Mutations in a minibinder against a Streptomyces TraR/DksA family regulator

An isoleucine flanked by a glutamate and an arginine puts a greasy spot amid the charges of the target, a TraR/DksA family transcriptional regulator from an unclassified Streptomyces. The binder is a helical protein of 82 residues. Nothing here is measured: all structures and effects on binding are model predictions.

Target sequence, possibly a single domain: MIMDSPHPEHPPHELSVQQARQWLAREREALQAQLADAERGDQWSESTLLATRTASAQELLTEIDQAAQRLEDGVFGTCERCEKDIPVERLEIRPYVRFCVSCQGLPA

Starting binder: SSLGYYYLLDAAGPIDNPNELERIISRLRERGRRPLSREFREGLEEYAEANVEVARELGRSREVIEVLEEFARELRRVIRAQ

Backbone model:
């Protein structure tokens, strides 16, 4: 759940809907630019690296769309397995993640 | 197991993907000098160290390894500057 931070005794550290939208848009724009470069035949002179970049970007755009849907559904930022909040630092770097570290990691 | 390694890991971002490293570096730079939590910083440092090792174990080409080494060095530099 994303909430305003009303507490007078605490620094604001809660994730807002506006912040989450900005992070998802940033990632989408970066990936779309990456795909556009690949279509023009721009840099990444090694064909293996170019193929990896293209496939990864297409997969991540799908993940970003799904994260945007979670934001519309009011469940963004909540681990899909245990329902605990995903740390804001993790979401700031990768806003499309679905799980907290414990549920993403070994051995599950 | 390396808890910090899994802090960034997800199904769409394999460790030997230079696009993911470059993206992580860009996002860290956008933070400026805001401190990372100790746990998060330690995880990023572990990620930087493991990135090249796994690529070598998987037998990736020298060109891929060299690109990953460059990104790992840059990631460590950005982490330590915060």
């Amino acid at each position: 759940m994303i909430m305003d931070s009303p507490h007078p005794e605490h620094p604001p550290h809660e994730l807002s809907v506006q912040q989450a939208r900005q992070w998802l848009a940033r990632e989408r724009e970066a990936l779309q630019a990456q795909l556009a470069d690949a279509e023009r035949g721009d840099q990444w002179s090694e064909s293996t690296l170019l193929a990896t970049r293209t496939a990864s970007a297409q997969e991540l755009l799908t993940e970003i769309d799904q994260a945007a849907q979670r934001l519309e559904d009011g469940v963004f930022g909540t681990c899909e397995r245990c329902e605990k909040d995903i740390p804001v630092e993790r979401l700031e770097i990768r806003p499309y993640v679905r799980f907290c570290v414990s549920c993403q990691g070994l051995p599950a | 197991s390396s808890l910090g390694y899994y802090y960034l890991l997800d199904a769409a971002g394999p460790i030997d993907n230079p696009n993911e490293l470059e993206r992580i570096i860009s996002r860290l730079r956008e933070r400026g000098r805001r401190p990372l939590s100790r746990e998060f910083r330690e995880g990023l440092e572990e990620y930087a160290e493991a990135n090249v090792e796994v690529a070598r174990e998987l037998g990736r080409s020298r060109e891929v390894i060299e690109v990953l080494e460059e990104f790992a060095r840059e990631l460590r530099r950005v982490i330590r500057a915060q």

The isoleucine is target I93, against which binder I24, R27, L28 and F40 initially rest. Each trial mutates the template, meaning the best design so far, and is compared with it. All mutated residues belong to the binder.

Trial 1 is D10→Q + R27→E. D10, in a loop, forms a salt bridge with target R94, while R27, on helix 2, pairs with target E27 and lies against target R26 and I93. Predicted affinity is reduced, and the variant cannot be placed reliably. Giving up both salt bridges may be responsible.

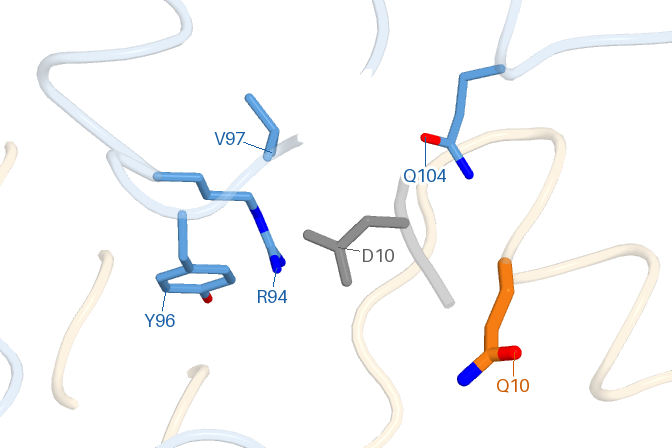
D10→Q on the template's pose near target R94 and Y96, with the old side chain gray, the new one orange and target residues blue. Only one of the repeated predictions is pictured each time, with dashes for its possible hydrogen bonds; a bond that most other predictions lack is treated as absent in the text.

Trial 2 is E22→I + R23→K + R60→M. On helix 2, E22 has no lasting partner, and R23 pairs with target E27 and touches target L31; loop residue R60 grazes target T48 and T52. Predicted binding is worse than the template's. The pose is uncertain, so contacts cannot identify the cause.

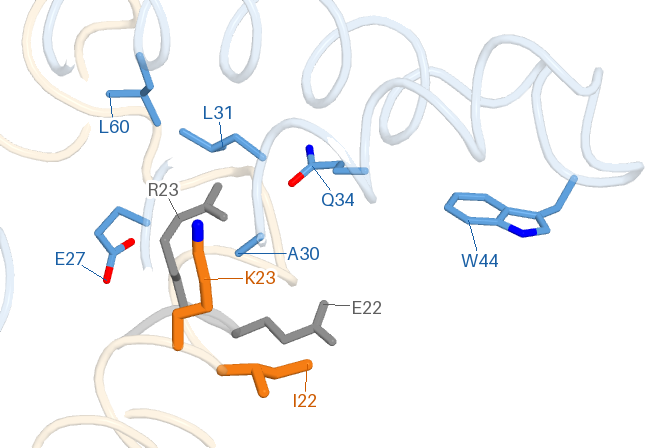
R23→K and E22→I near target E27, L31 and Q34.

Trial 3 is E20→A + V64→I. E20, on helix 2, makes a salt bridge to target R94 and a hydrogen bond to target Y96; V64, on helix 4, rests on target L49. The modelled strength of binding grows greatly, and the variant becomes the template. A20 meets target L60, I64 reaches target T52 as well as L49, and binder N19 gains contacts with target S56 and the R53 backbone. Alanine may let helix 2 settle closer, though either mutation could drive the gain.

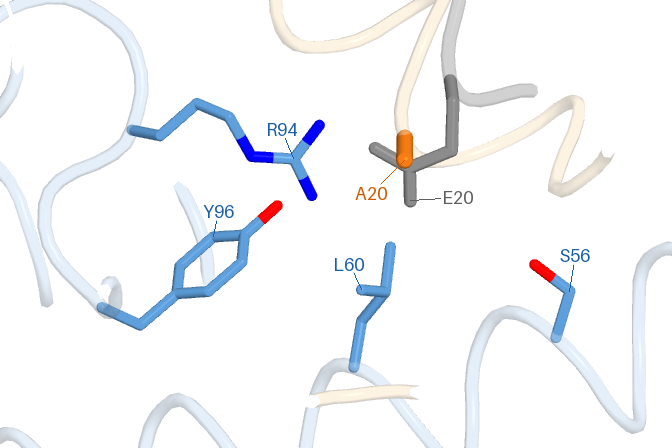
E20→A among target S56, L60, R94 and Y96.

Trial 4 is A12→G + A20→E. Loop residue A12 brushes target E59 and L60, and A20 sits against that same leucine. The binding prediction is a large loss. G12 makes no regular contact. E20 recovers its bonds to target R94 and Y96, but the contact with L60 goes, as does that of binder I64 with target T52. The salt bridge apparently does not repay the lost packing.

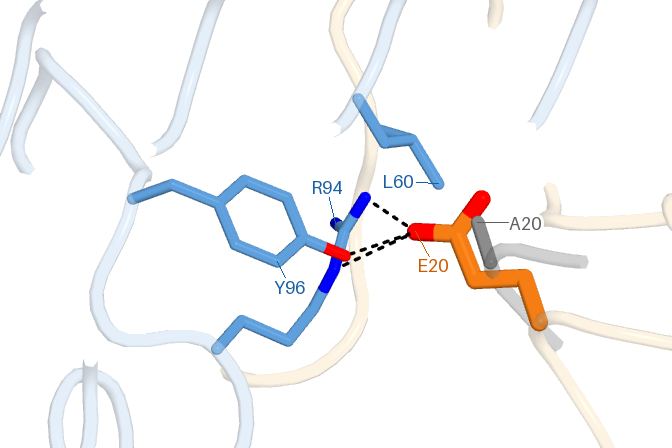
A20→E beside target L60, R94 and Y96.

Trial 5 is A12→G + I24→V. A12 again skims target E59 and L60, while I24, on helix 2, lies against target I93 and R94. Computed affinity is higher, and both mutations enter the template. V24 keeps the same partners and G12 touches the target only lightly. Binder N17 trades a hydrogen bond to target S56 for packing against S56 and L60, and binder Y47 reaches target R94. Smaller side chains may ease the fit. Since G12 is tolerated here, E20 is the likelier culprit in trial 4.

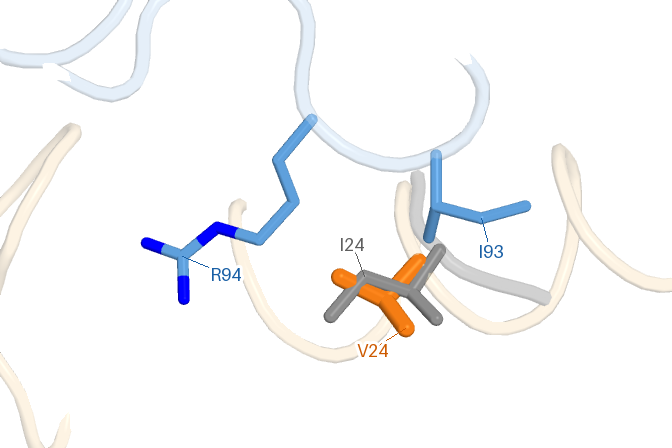
I24→V against target I93 and R94.

Trial 6 is S1→D + L9→R + E22→I. S1 has no regular partner, loop residue L9 grazes target Q104, and E22 now forms a salt bridge with target R53. Predicted affinity is sharply reduced, and no dependable pose emerges. Isoleucine cannot keep that bridge, but the other mutations may contribute.

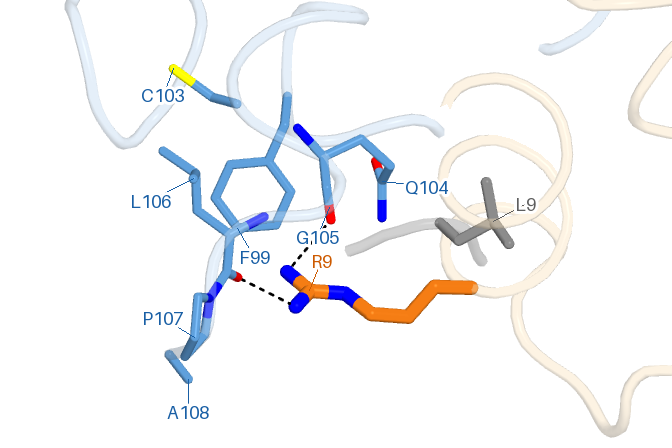
L9→R near target F99, Q104 and L106.

Trial 7 is P18→K + L28→A + I64→L. P18, early in helix 2, rests on target R53, L28 on target I93 and I64 on target T52. Modelled binding is far worse than the template's, with the binder's placement unresolved. Plausibly, lysine repels the arginine and alanine leaves the isoleucine less covered.

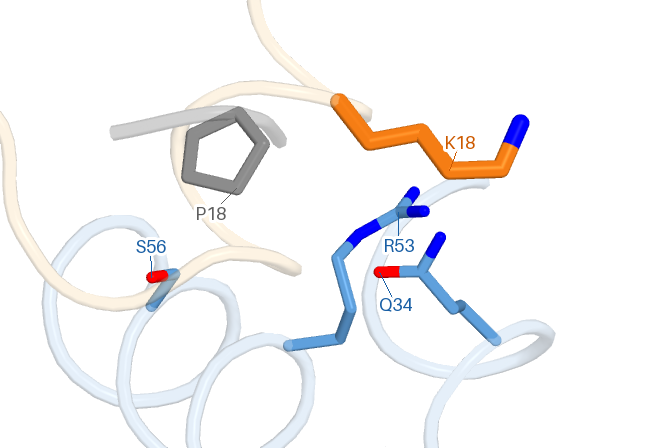
P18→K, laid onto the template's pose, near target Q34, R53 and S56.

Trial 8 is G4→S + D16→V + R60→E. G4, in helix 1, brushes target L106, loop residue D16 has no consistent partner, and R60 skims target T52. The predicted strength of binding grows, and all three mutations are carried forward. None of the new residues holds a contact with the target, so the contacts do not explain the gain.

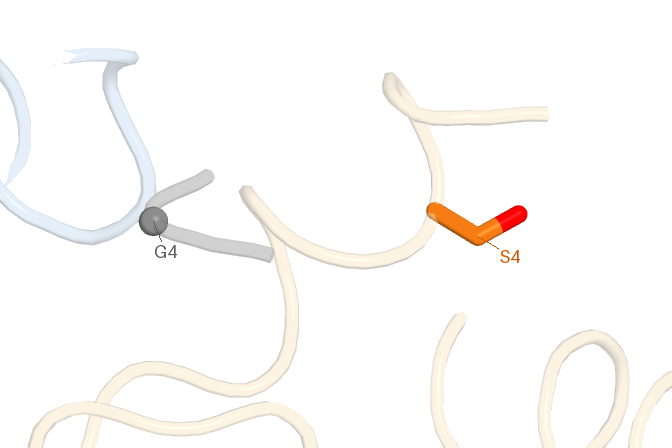
G4→S, with the old binder laid onto the new pose and no target residue close enough to draw.

Trial 9 is A20→E + G43→A. A20 lies against target L60, and G43, in helix 3, has no regular partner. The computed result for binding is a large loss. E20 bridges to target R94 while still touching L60, and A43 meets target V101. However, the pose shifts: binder N17 and N19 lose hydrogen bonds to target S56 and Q34, respectively, and binder P18 leaves target R53. As in trial 4, glutamate seems to fit poorly despite its salt bridge.

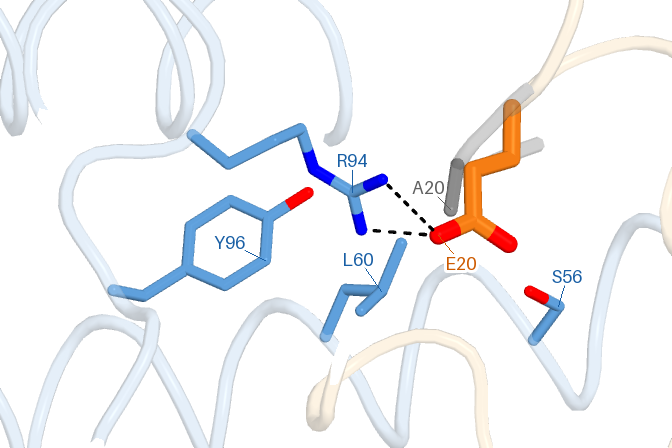
A20→E among target S56, L60, R94 and Y96.

Trial 10 is R27→E + I64→L. R27 lies against target E27 and I93, close to the like charge of target R26, and I64 touches target T52. Predicted affinity is much lower, and the model finds no convincing arrangement. Although glutamate might pair with target R26, it would also sit near target E27 and E92, where repulsion could dominate. The share owed to L64 is unknown.

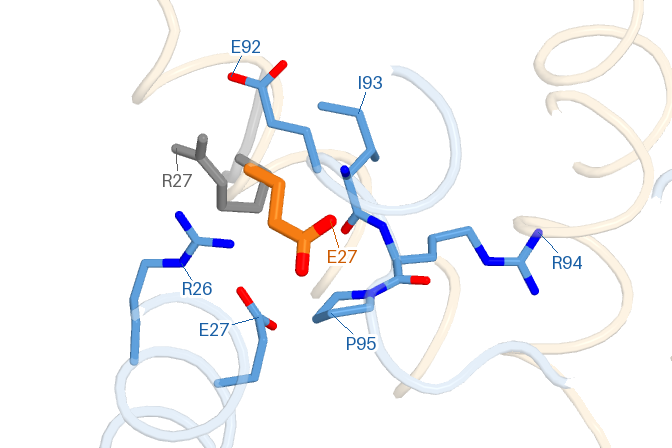
R27→E, laid onto the template's pose, near target R26, E27, E92 and I93.

Trial 11 is N19→H + A20→G + E22→L, all on helix 2. N19 hydrogen-bonds to target Q34 and R53 and nestles against S56 and A57; A20 touches target L60; E22 bonds to target Q34 and R53. Modelled affinity is greatly reduced. In a shifted pose, H19 keeps a hydrogen bond to target R53 but leaves S56 and A57, G20 swaps the leucine contact for a backbone bond to target R94, and L22 finds no partner. Disruption of this polar network is a likely cause, and glycine may also loosen the helix.

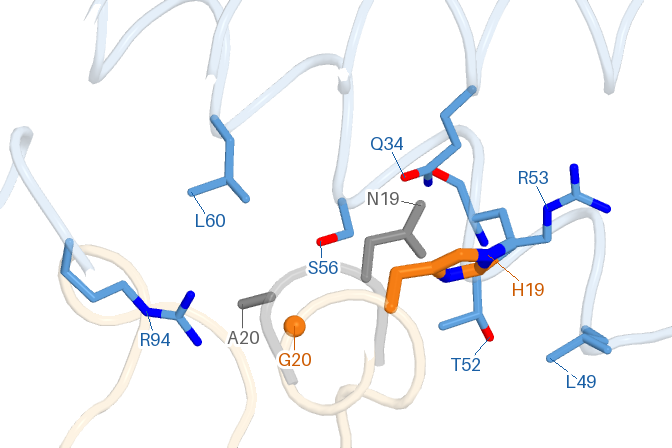
N19→H and A20→G near target Q34, R53, S56, L60 and R94.

Trial 12 is N19→Y + R23→M + S37→K. N19 bonds to target Q34 and R53, R23 pairs with target E27, and loop residue S37 hydrogen-bonds to target E89 through both backbone and side chain. Predicted binding is far worse than the template's. Y19 reaches target L31 and keeps a bond to R53, but M23 and K37 merely touch their former partners. The pose moves, separating binder A20 from target L60 and binder P18 and E22 from target R53. Tyrosine's bulk and the lost polar bonds could each matter.

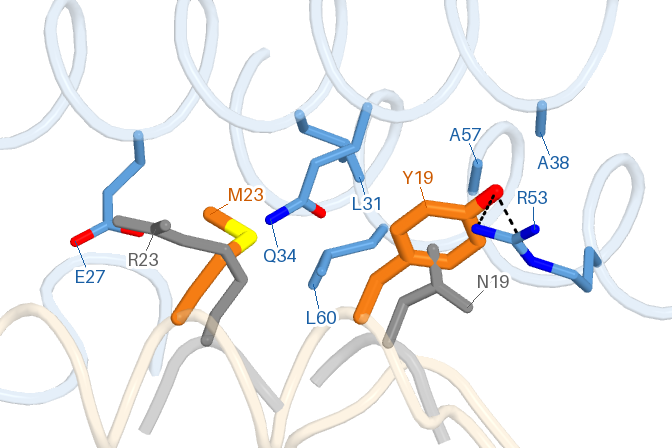
N19→Y and R23→M near target E27, L31, Q34 and R53.

Trial 13 is L9→I + R27→K. L9 now has no lasting contact, and R27 sits against target E27 and I93, near R26. The expected strength of binding stays about the same, so the template stands. I9 touches target Q104 and L106. K27 stays against target I93, forms a salt bridge with target E27 and bonds to the target's E92 backbone. Lysine probably substitutes because it keeps both the positive charge and a long aliphatic stem.

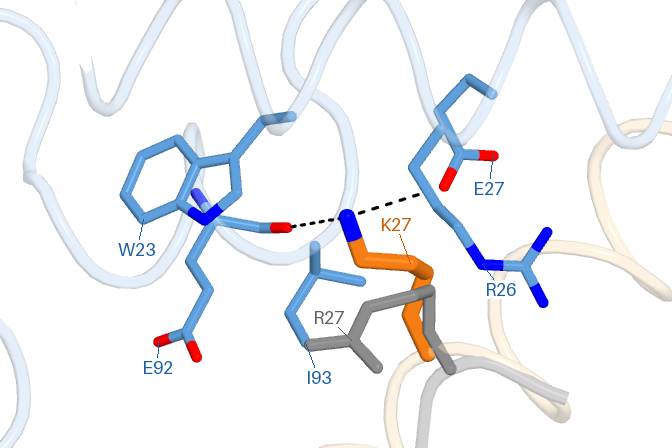
R27→K among target W23, R26, E27, E92 and I93.

Trial 14 is I15→L + R27→E + S61→E. In the loops, I15 has no regular partner and S61 grazes target T48; R27 lies against target E27 and I93. The binding prediction is a large loss, without a trustworthy pose. Because the other two positions hardly engage the target, suspicion falls on the charge reversal.

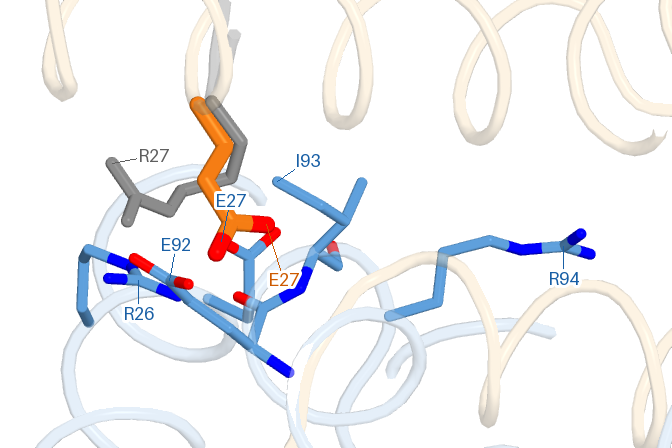
R27→E on the template's pose, beside target E27, E92 and I93.

Trial 15 is D10→R + N19→S + E63→W. D10 no longer holds a contact, N19 bonds to target Q34 and R53, and E63, on helix 4, rests on target L49. Computed affinity is similar, and the template is retained. S19 hydrogen-bonds to target Q34 and the A57 backbone, and R10 pairs with target E59. W63 finds no partner, and binder V67 leaves target L49. Serine seems small and polar enough for its site, although gains and losses may cancel.

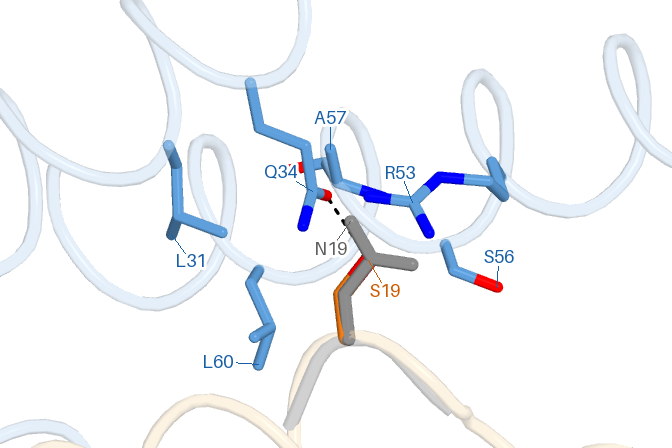
N19→S among target Q34, R53, S56 and A57.

Trial 16 is V16→T + N19→Q + E60→M. Loop residues V16 and E60 have no consistent partners, whereas N19 fits among target Q34, R53, S56 and A57. Predicted affinity is sharply reduced, and the pose is indeterminate. Glutamine's extra methylene may push its amide out of position. The other mutations undo part of trial 8's combination, so they cannot be excused.

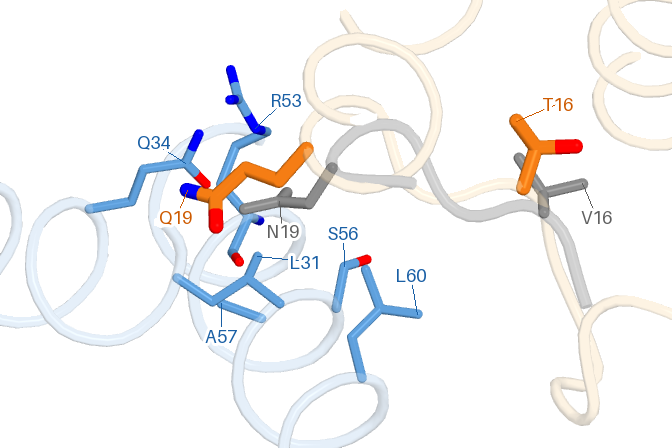
N19→Q and V16→T, laid onto the template's pose, near target Q34, R53 and S56.

Trial 17 is A11→V + R27→E + F71→Y. Loop residue A11 brushes target R98 and Q104, R27 touches target E27 and I93, and F71, on helix 4, skims target R53. Modelled binding is far worse than the template's, and no reliable complex results. Glutamate at binder position 27 again accompanies a lost pose, consistent with repulsion by the target's glutamates.

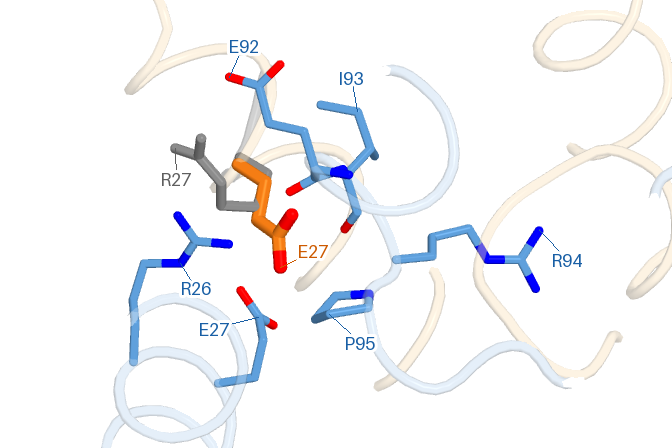
R27→E, laid onto the template's pose, near target R26, E27, I93 and R94.

Trial 18 is N17→R + E22→R + L36→V. N17, just before helix 2, bonds to the backbone of target S56 and touches target L60; E22 bonds to target Q34 and R53; loop residue L36 grazes target E89. The predicted strength of binding shrinks greatly, and the placement is uncertain. R22 would face target R53 with a like charge, and R17 may be too large for its niche.

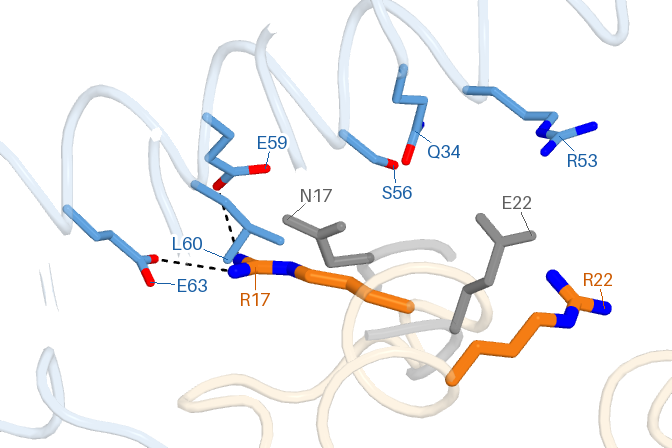
N17→R and E22→R near target Q34, R53, S56 and L60.

The best design is the template from trial 8, carrying G4→S + A12→G + D16→V + E20→A + I24→V + R60→E + V64→I. It is predicted to bind far better than the starting design, with a confidently modelled interface.

Final binder: SSLSYYYLLDAGGPIVNPNALERVISRLRERGRRPLSREFREGLEEYAEANVEVARELGESREIIEVLEEFARELRRVIRAQ

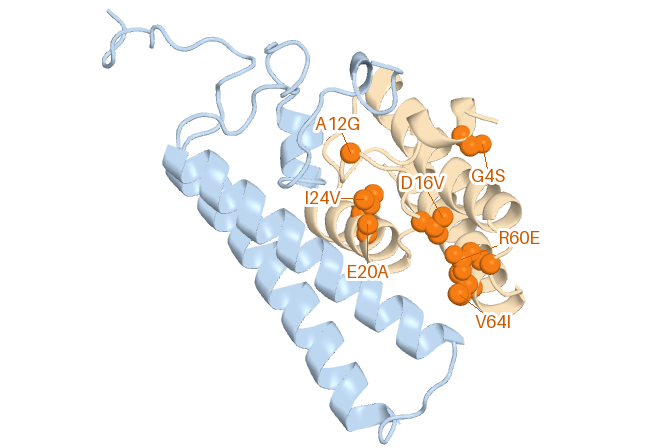
The final complex, with the target pale blue, the binder pale orange and side chains that differ from the start as orange spheres.

Because mutations always come in combination, preferences at single positions are inferences. The predictions favor an interface carried by helix 2 and the residue just before it, where the binder's side chains are compact: N17 against target S56, asparagine or perhaps serine at position 19 near target Q34, and alanine at position 20 against target L60. They favor hydrophobic cover for target I93 from binder V24, L28 and F40, with binder I64 and V67 on target T52 and L49.

Around this packing, the favored charges complement the target: binder E22 for target R53, binder R23 and an arginine or lysine at position 27 for target E27, and binder R31 and R34, which go untested, for target E92. Binder S37 supplies hydrogen bonds to target E89. The predictions argue against glutamate at binder positions 20 and 27, residues larger than asparagine at 19 and, less clearly, removing the acid at 22. They also favor the close fit beside target L60 over a salt bridge from position 20 to target R94.